Biochemist: The site has an aspartate on a helix, among methionine, isoleucine and threonine side chains. It belongs to a putative crossover junction endodeoxyribonuclease from a prokaryotic dsDNA virus, and our binder is a nanobody, numbered sequentially along its chain.

The target is: MSKVLRIDCPVVVLIPRKTKEPKKFRVNLNYTNNAHYLEYNKAKKLFKDMVEQILKDTGQDHIKFTKPVDVTAKLYKQSRRRSDKHNFIAANTKFLYDALTELGVLIDDNDDYVKMEVLHETEVDKDNPRVSYVFTERDEV

The starting nanobody is: EVQLVESGGGLVQAGESLRLSCAASGSTSIFFRAGWYRQPPGKQREGVAAIFYINFPVYAESVKGRFAISKANAKNTVYLQMNSLRPEDTAVYYCKVTFDGEEYWGQGTQVTVSS

Backbone model:
């Protein structure tokens, strides 16, 4: 039985603040490597909450992988400006894998459970920047 | 007190379009997410599409490319444009809005697509 999860993930989250405008937290390595520890943890929790809601809103909250998966990822950029796709995808993937593991969708995100990872050619989508993932459960071979 | 007013359902032929709307009243806060679930005849309610406060839309695979979700923050309203409708899209469509950590459901709007 081959299970497939298809999920689009945002590249930003907004961290609420009591007396100020919400702070934009960019989910990329340049930003996450320089973020304050407390903001980083809050951003991961907000991202996980969004992932949980996205799974429900797309009819995929019943999917639980019980075997290893292969993963593809495709970055949709906001502009044609040259960008390091690994900068965006690596951080986004870390947030997503942590979220899916905590939600019980993945057993774990180590080499035993996440096998092949493929990065597709990037595309521009000015109005909907995102990382688009396909998780495919492996059949026994 | 948040209240959701849904509109835009009806009976159409396969291949036609409908536009659903869901207006929230009774709160000035911006919603965390708003979207639609649907309950086909004899089936469980399933997610269709949603849009998050960061203007991030998501879609069930069965409706991608055919449905488009959008919002008008000034009116606290979310819209679902449903194009190329199929008989399997027949369902009661429920607006669901998440607001200050609470979920709110609309009354449901019947959409019927005849072949």
């Amino acid at each position: 039985m081959s299970k497939v999860l298809r999920i689009d993930c945002p590249v930003v989250v907004l961290i609420p603040r009591k007396t100020k405008e919400p702070k934009k937290f960019r989910v990329n390595l340049n930003y996450t490597n320089n973020a304050h520890y407390l903001e980083y943890n809050k951003a991961k929790k907000l991202f996980k909450d969004m992932v949980e809601q996205i799974l429900k809103d797309t009819g995929q909250d019943h999917i639980k992988f019980t075997k290893p998966v292969d993963v593809t990822a495709k970055l949709y950029k906001q502009s044609r400006r040259r960008s390091d796709k690994h900068n965006f995808i690596a951080a986004n993937t870390k947030f997503l894998y942590d979220a899916l593991t905590e939600l019980g969708v993945l057993i774990d995100d180590n080499d035993d459970y996440v096998k092949m990872e493929v990065l597709h050619e990037t595309e521009v989508d000015k109005d909907n920047p995102r990382v688009s993932y396909v998780f495919t459960e492996r059949d026994e071979v | 007190e948040v209240q959701l007013v849904e509109s835009g359902g009806g009976l159409v032929q396969a291949g036609e379009s409908l536009r659903l709307s869901c207006a929230a009243s009774g709160s000035t806060s911006i919603f965390f997410r708003a979207g639609w679930y649907r309950q086909p005849p004899g089936k469980q309610r399933e997610g269709v599409a949603a849009i998050f406060y960061i203007n991030f839309p998501v879609y069930a695979e069965s409706v991608k490319g055919r449905f488009a979700i959008s919002k008008a923050n000034a009116k606290n309203t979310v819209y679902l444009q449903m194009n190329s409708l199929r008989p399997e899209d027949t369902a009661v469509y429920y607006c669901k809005v998440t607001f200050d950590g609470e979920e709110y459901w609309g009354q449901g709007t019947q959409v019927t697509v005849s072949s």

Structural biologist: Every structure and outcome here is a prediction, with no measured affinity behind it. That aspartate, target D57, forms a salt bridge with binder R33 in CDR1 and a hydrogen bond with framework Y37. In CDR2, binder F52 and V58 lie against the same helix, while Y53, I54 and F56 reach the neighbouring strands and loop. Both chains have an I54, so I will specify which.

Biochemist: Is the mutant with Y53→P and I54→V in CDR2 a predicted improvement?

Structural biologist: No, it is a step backward. Y53 rests on target L14 and hydrogen-bonds to its backbone, whereas proline only grazes it. The shorter valine keeps L14 but trades target P10 and M50 for V12. Either replacement could be responsible, and the parent sequence stays.

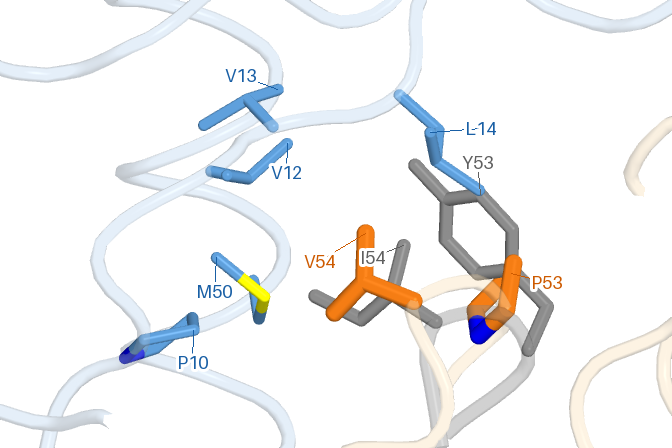
Binder Y53→P and I54→V near target P10, V12, L14 and M50, with old side chains gray, new ones orange and target residues blue. In every panel, a dashed line is a polar contact in that particular model; the text counts only contacts that most of the models share.

Biochemist: Are A50→T and V58→Y, also in CDR2, expected to worsen binding?

Structural biologist: Yes, greatly, and no reliable complex emerges. Binder A50 sits against target D57, and V58 against target I54 and T58. Both replacements add bulk, so crowding at the helix is plausible.

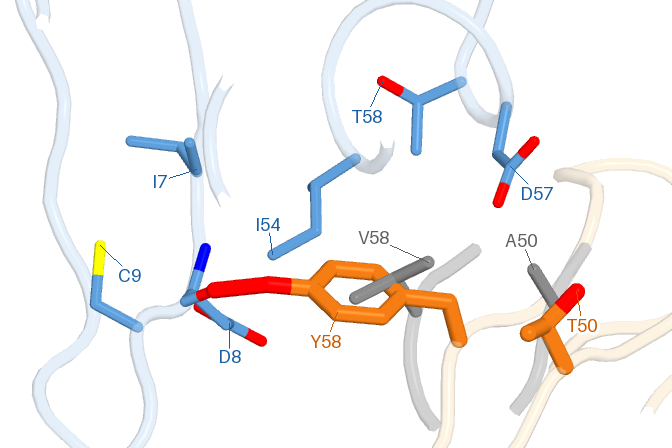
Binder A50→T and V58→Y near target I54, D57 and T58.

Biochemist: Weaker or stronger with I54→V and V58→Q?

Structural biologist: Much weaker, by prediction. Valine again gives up target P10 for V12. Glutamine keeps target I54 but loses T58, and binder Y37 and A50 let go of D57. Y53's hydrogen bond also goes. A longer, polar residue at 58 may unsettle the helix contact, though it is not isolated.

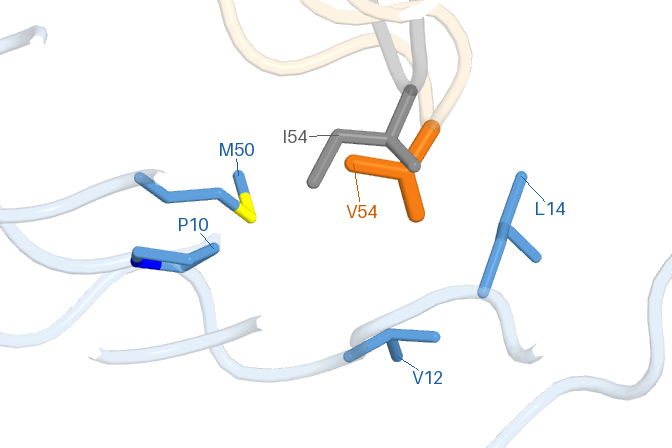
Binder I54→V near target P10, V12, L14 and M50.

Biochemist: If we make F52→Y, do we lose predicted affinity?

Structural biologist: No, we gain it. The ring still covers target M50, Q53 and I54, and tyrosine adds hydrogen bonds to D57 and the backbone of Q53 and I54. Binder I54 slips off P10 and L14, but adding a hydroxyl while keeping the ring apparently outweighs that. This becomes the parent sequence.

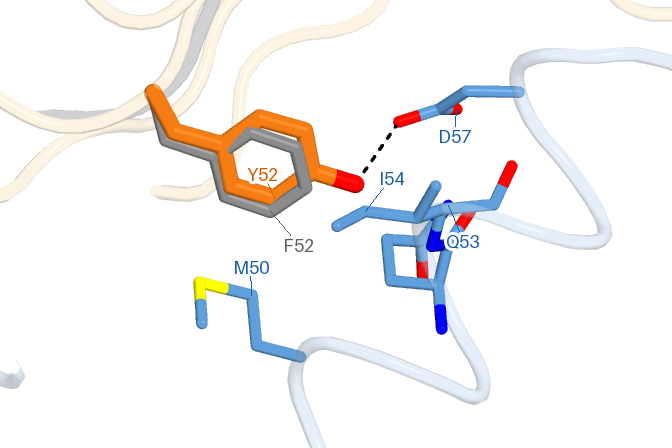
Binder F52→Y near target M50, Q53, I54 and D57.

Biochemist: Do I30→R and F32→Y in CDR1 improve on that in the model?

Structural biologist: Yes, and both are carried forward. I30 only skims target E21, and arginine finds no lasting partner. Y32 brushes target M50, which F32 had by now left. Binder I54 regains P10 and L14, while Y52 loses its bond to the Q53 backbone. The new side chains' own contacts hardly explain the gain.

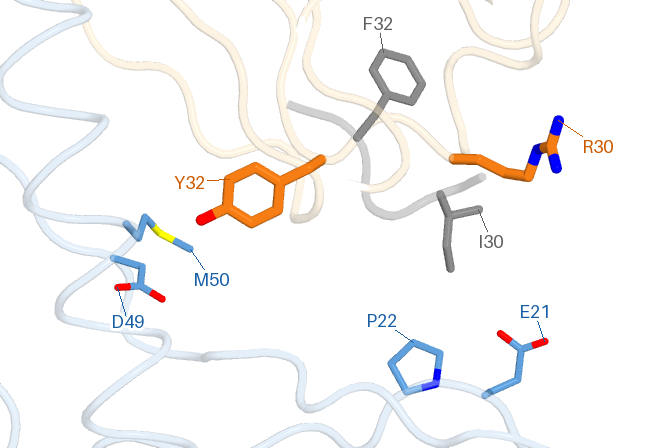
Binder I30→R and F32→Y near target E21, P22, D49 and M50.

Biochemist: Should we expect poorer binding from Y53→N with E103→D in CDR3?

Structural biologist: No, better, so this is the new parent sequence. Both residues actually touch less: asparagine has only glancing contact with target L14, and aspartate loses the faint contact with Q53. However, binder Y32 now settles on M50 and R33 on D57. The benefit may be indirect, and neither replacement can take sole credit.

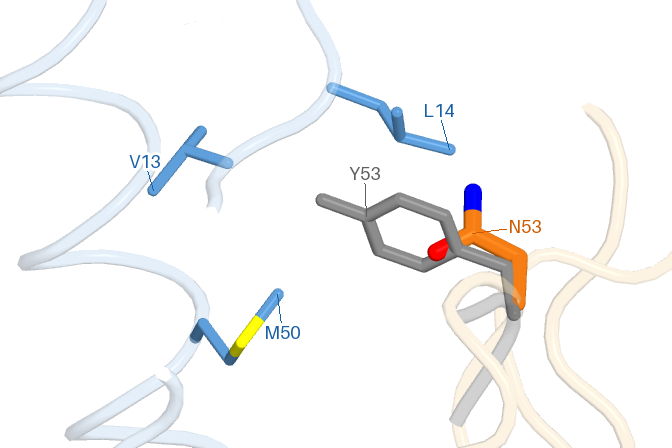
Binder Y53→N near target V13, L14 and M50.

Biochemist: Which way does the prediction go for Y32→K with F56→L?

Structural biologist: Far weaker. Lysine abandons target M50, and binder R33 no longer lies snugly on D57. F56 spreads over target D8, C9, P10 and R130, whereas leucine reaches only P10 and R130. Losing both rings probably removes too much packing.

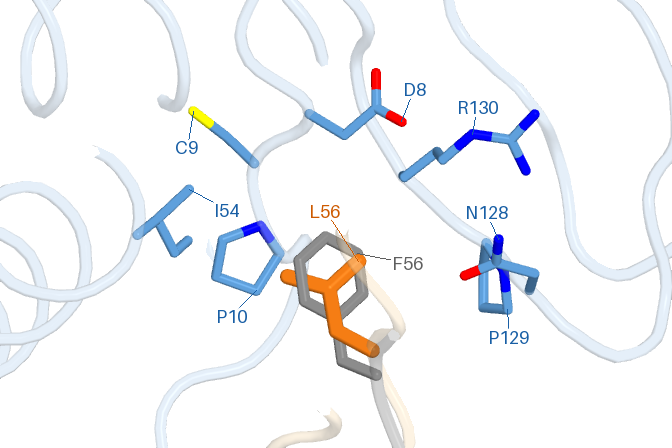
Binder F56→L near target D8, C9, P10 and R130.

Biochemist: Do R33→K and V58→W cost computed affinity?

Structural biologist: Yes, it falls sharply, and the model cannot place the binder with confidence. Lysine keeps the charge but lacks the flat guanidinium group that arginine offers target D57. Tryptophan may be too large for valine's place beside target I54 and T58. Either could be the cause.

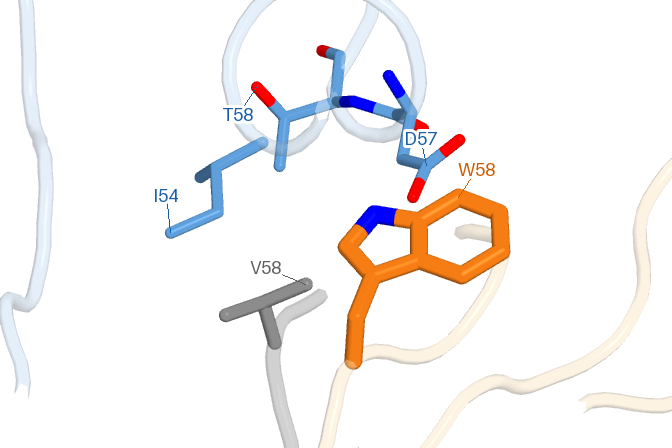
Binder V58→W near target I54, D57 and T58.

Biochemist: Is F56→L alone a predicted improvement on the parent sequence?

Structural biologist: No, it is a step back. Leucine holds target D8, P10 and R130 but misses C9, suggesting that a broad ring covers this patch better. The loss is smaller than with Y32→K included, so that lysine probably does harm of its own.

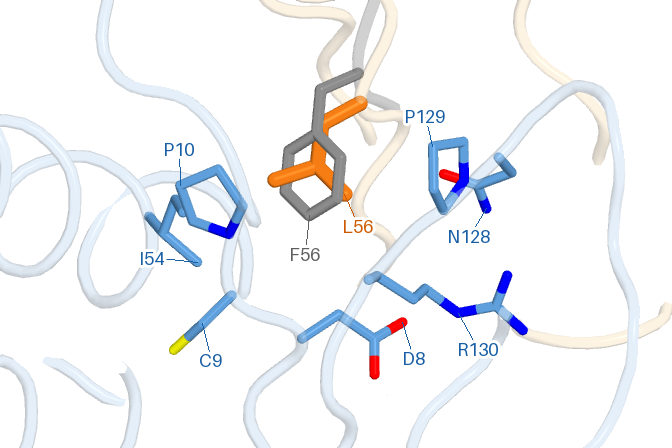
Binder F56→L near target D8, C9, P10 and R130.

Biochemist: Is the mutant with Y52→K and F56→V expected to bind worse?

Structural biologist: Yes, much worse, with no trustworthy arrangement to inspect. It removes the ring on target M50, Q53 and I54 as well as the ring on the patch around P10. I cannot divide the blame from this pair.

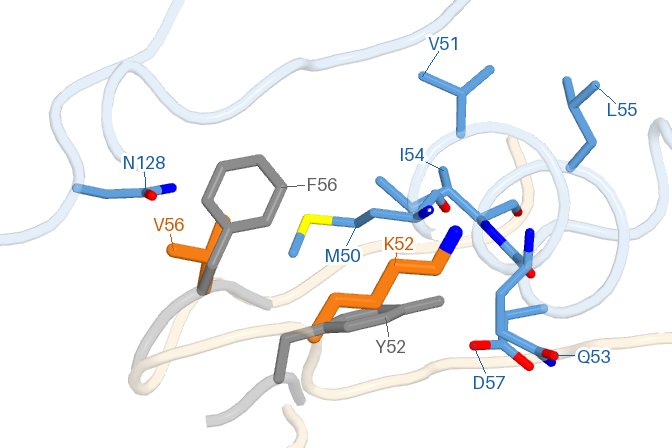
Binder Y52→K and F56→V laid onto the earlier design's pose, near target M50, Q53, I54, D57 and N128.

Biochemist: Weaker or stronger with N53→G and P57→R in CDR2?

Structural biologist: Much weaker in the model. Glycine, like asparagine, just skims target L14. Arginine swaps proline's packing on target N128 for hydrogen bonds to N128 and the D127 backbone. Yet binder I54 leaves P10 and L14, and R33 loses its packing on D57. Adding glycine and removing proline may make the loop too flexible.

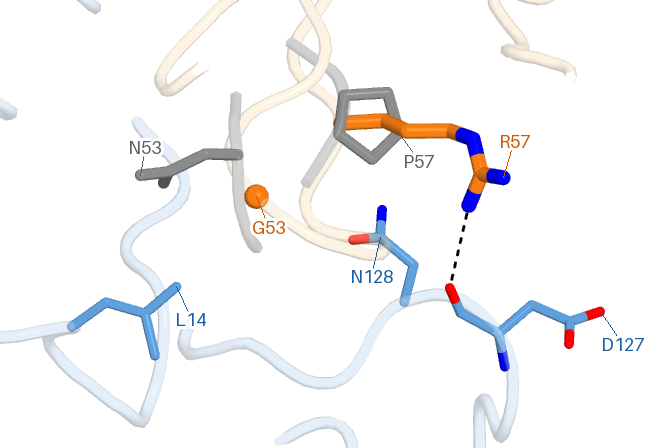
Binder N53→G and P57→R near target L14, D127 and N128.

Biochemist: If we make Y32→F and Y52→A, does predicted affinity drop?

Structural biologist: Yes, steeply, and the binder's position becomes uncertain. Y32, on target M50, loses only a hydroxyl. Alanine can supply neither Y52's packing along the helix nor its hydrogen bonds, so it is the likelier cause.

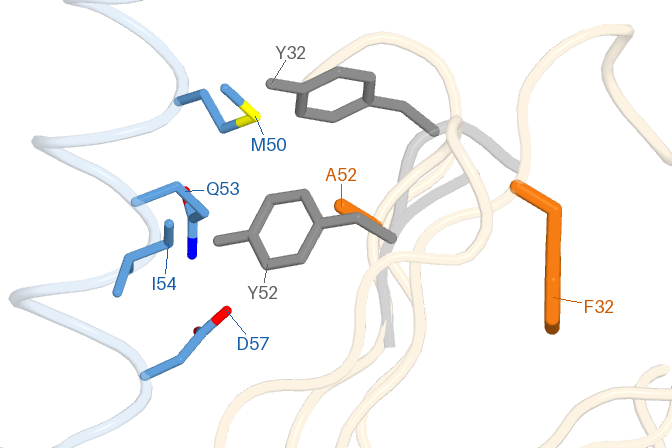
Binder Y32→F and Y52→A near target M50, Q53, I54 and D57.

Biochemist: Does N53→M with K96→Q in CDR3 beat the parent sequence?

Structural biologist: No, it is predicted to be on par, and the parent stays. Methionine makes fuller contact with target L14, and binder I54 picks up V12. Glutamine, like lysine, only brushes Q53. Meanwhile Y32 loses its packing on M50 and R33 on D57, so gains and losses may cancel.

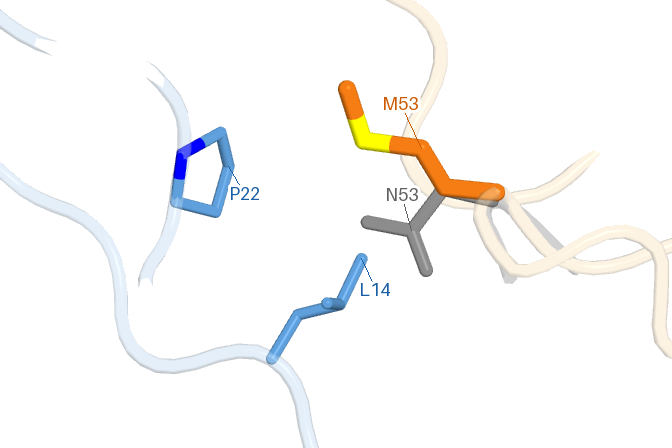
Binder N53→M near target L14 and P22.

Biochemist: Are Y32→F and I54→S expected to weaken binding?

Structural biologist: Yes, it is weaker. F32 touches target D49 and M50. Serine bonds to the V12 backbone but surrenders isoleucine's nonpolar contacts with P10, L14 and M50. CDR1 gains hydrogen bonds to target R17, K18 and E21, while binder R33, Y37 and V48 lose contacts with D57. The new peripheral bonds seem a poor exchange.

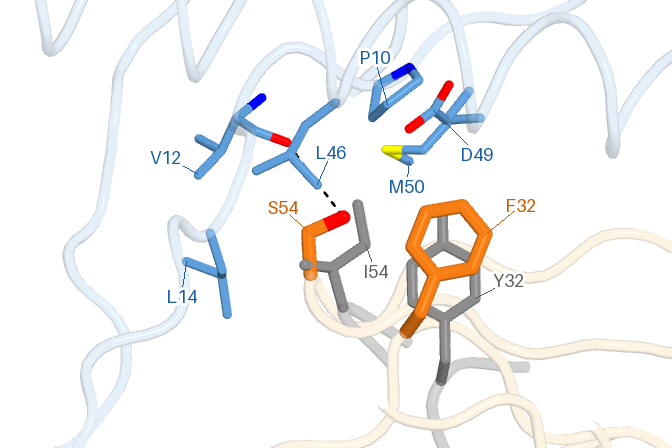
Binder Y32→F and I54→S near target P10, V12, L14, D49 and M50.

Biochemist: Weaker or stronger with F56→V alone?

Structural biologist: Far weaker by prediction, with no dependable binding geometry. Valine is presumably too short to span target D8, C9, P10 and R130. Phenylalanine, leucine and valine thus rank in order of size. This replacement could also account for the earlier result with Y52→K, leaving that lysine's effect unknown.

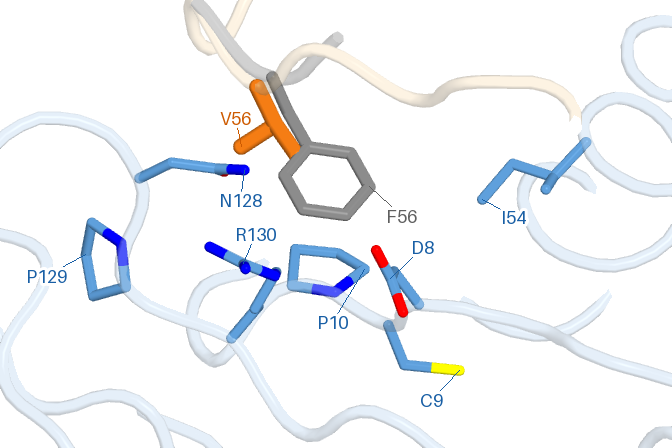
Binder F56→V near target D8, C9, P10 and R130.

Biochemist: Do we lose modelled affinity with Y32→F and Y52→F?

Structural biologist: Yes, it falls. Both rings keep their packing, but F52 cannot hydrogen-bond to target D57 or the backbone of target I54. That mirrors the gain from F52→Y alone, although an effect at 32 remains possible.

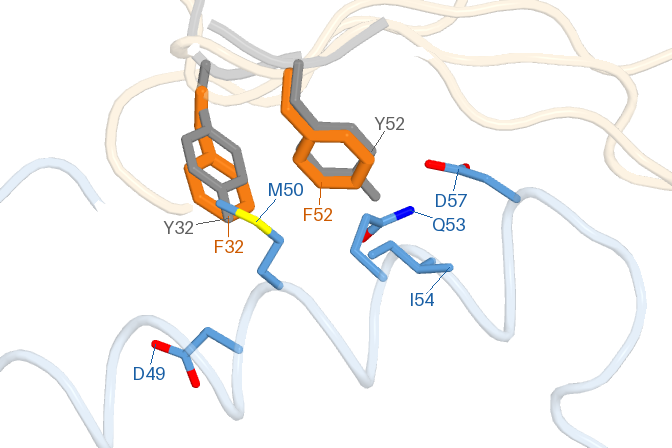
Binder Y32→F and Y52→F near target D49, M50, Q53, I54 and D57.

Biochemist: Which design comes out best overall?

Structural biologist: The one carrying I30→R, F32→Y, F52→Y, Y53→N and E103→D. It is predicted to bind far better than the start, with a confidently modelled interface.

Its sequence is: EVQLVESGGGLVQAGESLRLSCAASGSTSRFYRAGWYRQPPGKQREGVAAIYNINFPVYAESVKGRFAISKANAKNTVYLQMNSLRPEDTAVYYCKVTFDGEDYWGQGTQVTVSS

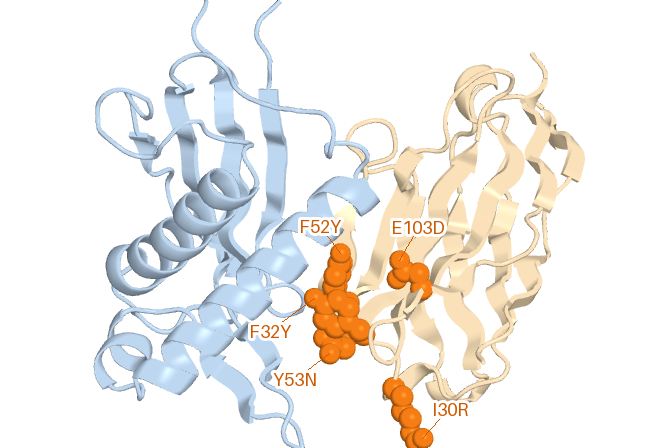
The whole final complex, with the target pale blue, the binder pale orange and side chains that differ from the start as orange spheres.

Biochemist: So what does this target want from a binder?

Structural biologist: The predictions favor surrounding target D57 with binder R33 for the salt bridge, Y37, Y52 and the V48 backbone for hydrogen bonds, and a small A50 for packing. The clearest preferences, each isolated by a single replacement, are tyrosine at binder 52, packing and bonding along the helix, and phenylalanine at 56, covering the patch around target P10.

With less certainty, since these changes come in pairs, they favor a ring at binder 32 on target M50, isoleucine at 54 bridging P10, L14 and M50, proline at 57 and a compact valine at 58. Position 53 accommodates asparagine or methionine. They disfavor shrinking binder 52, 54 or 56, enlarging 58, putting proline or glycine at 53, and gaining peripheral hydrogen bonds at the expense of the contacts around target D57.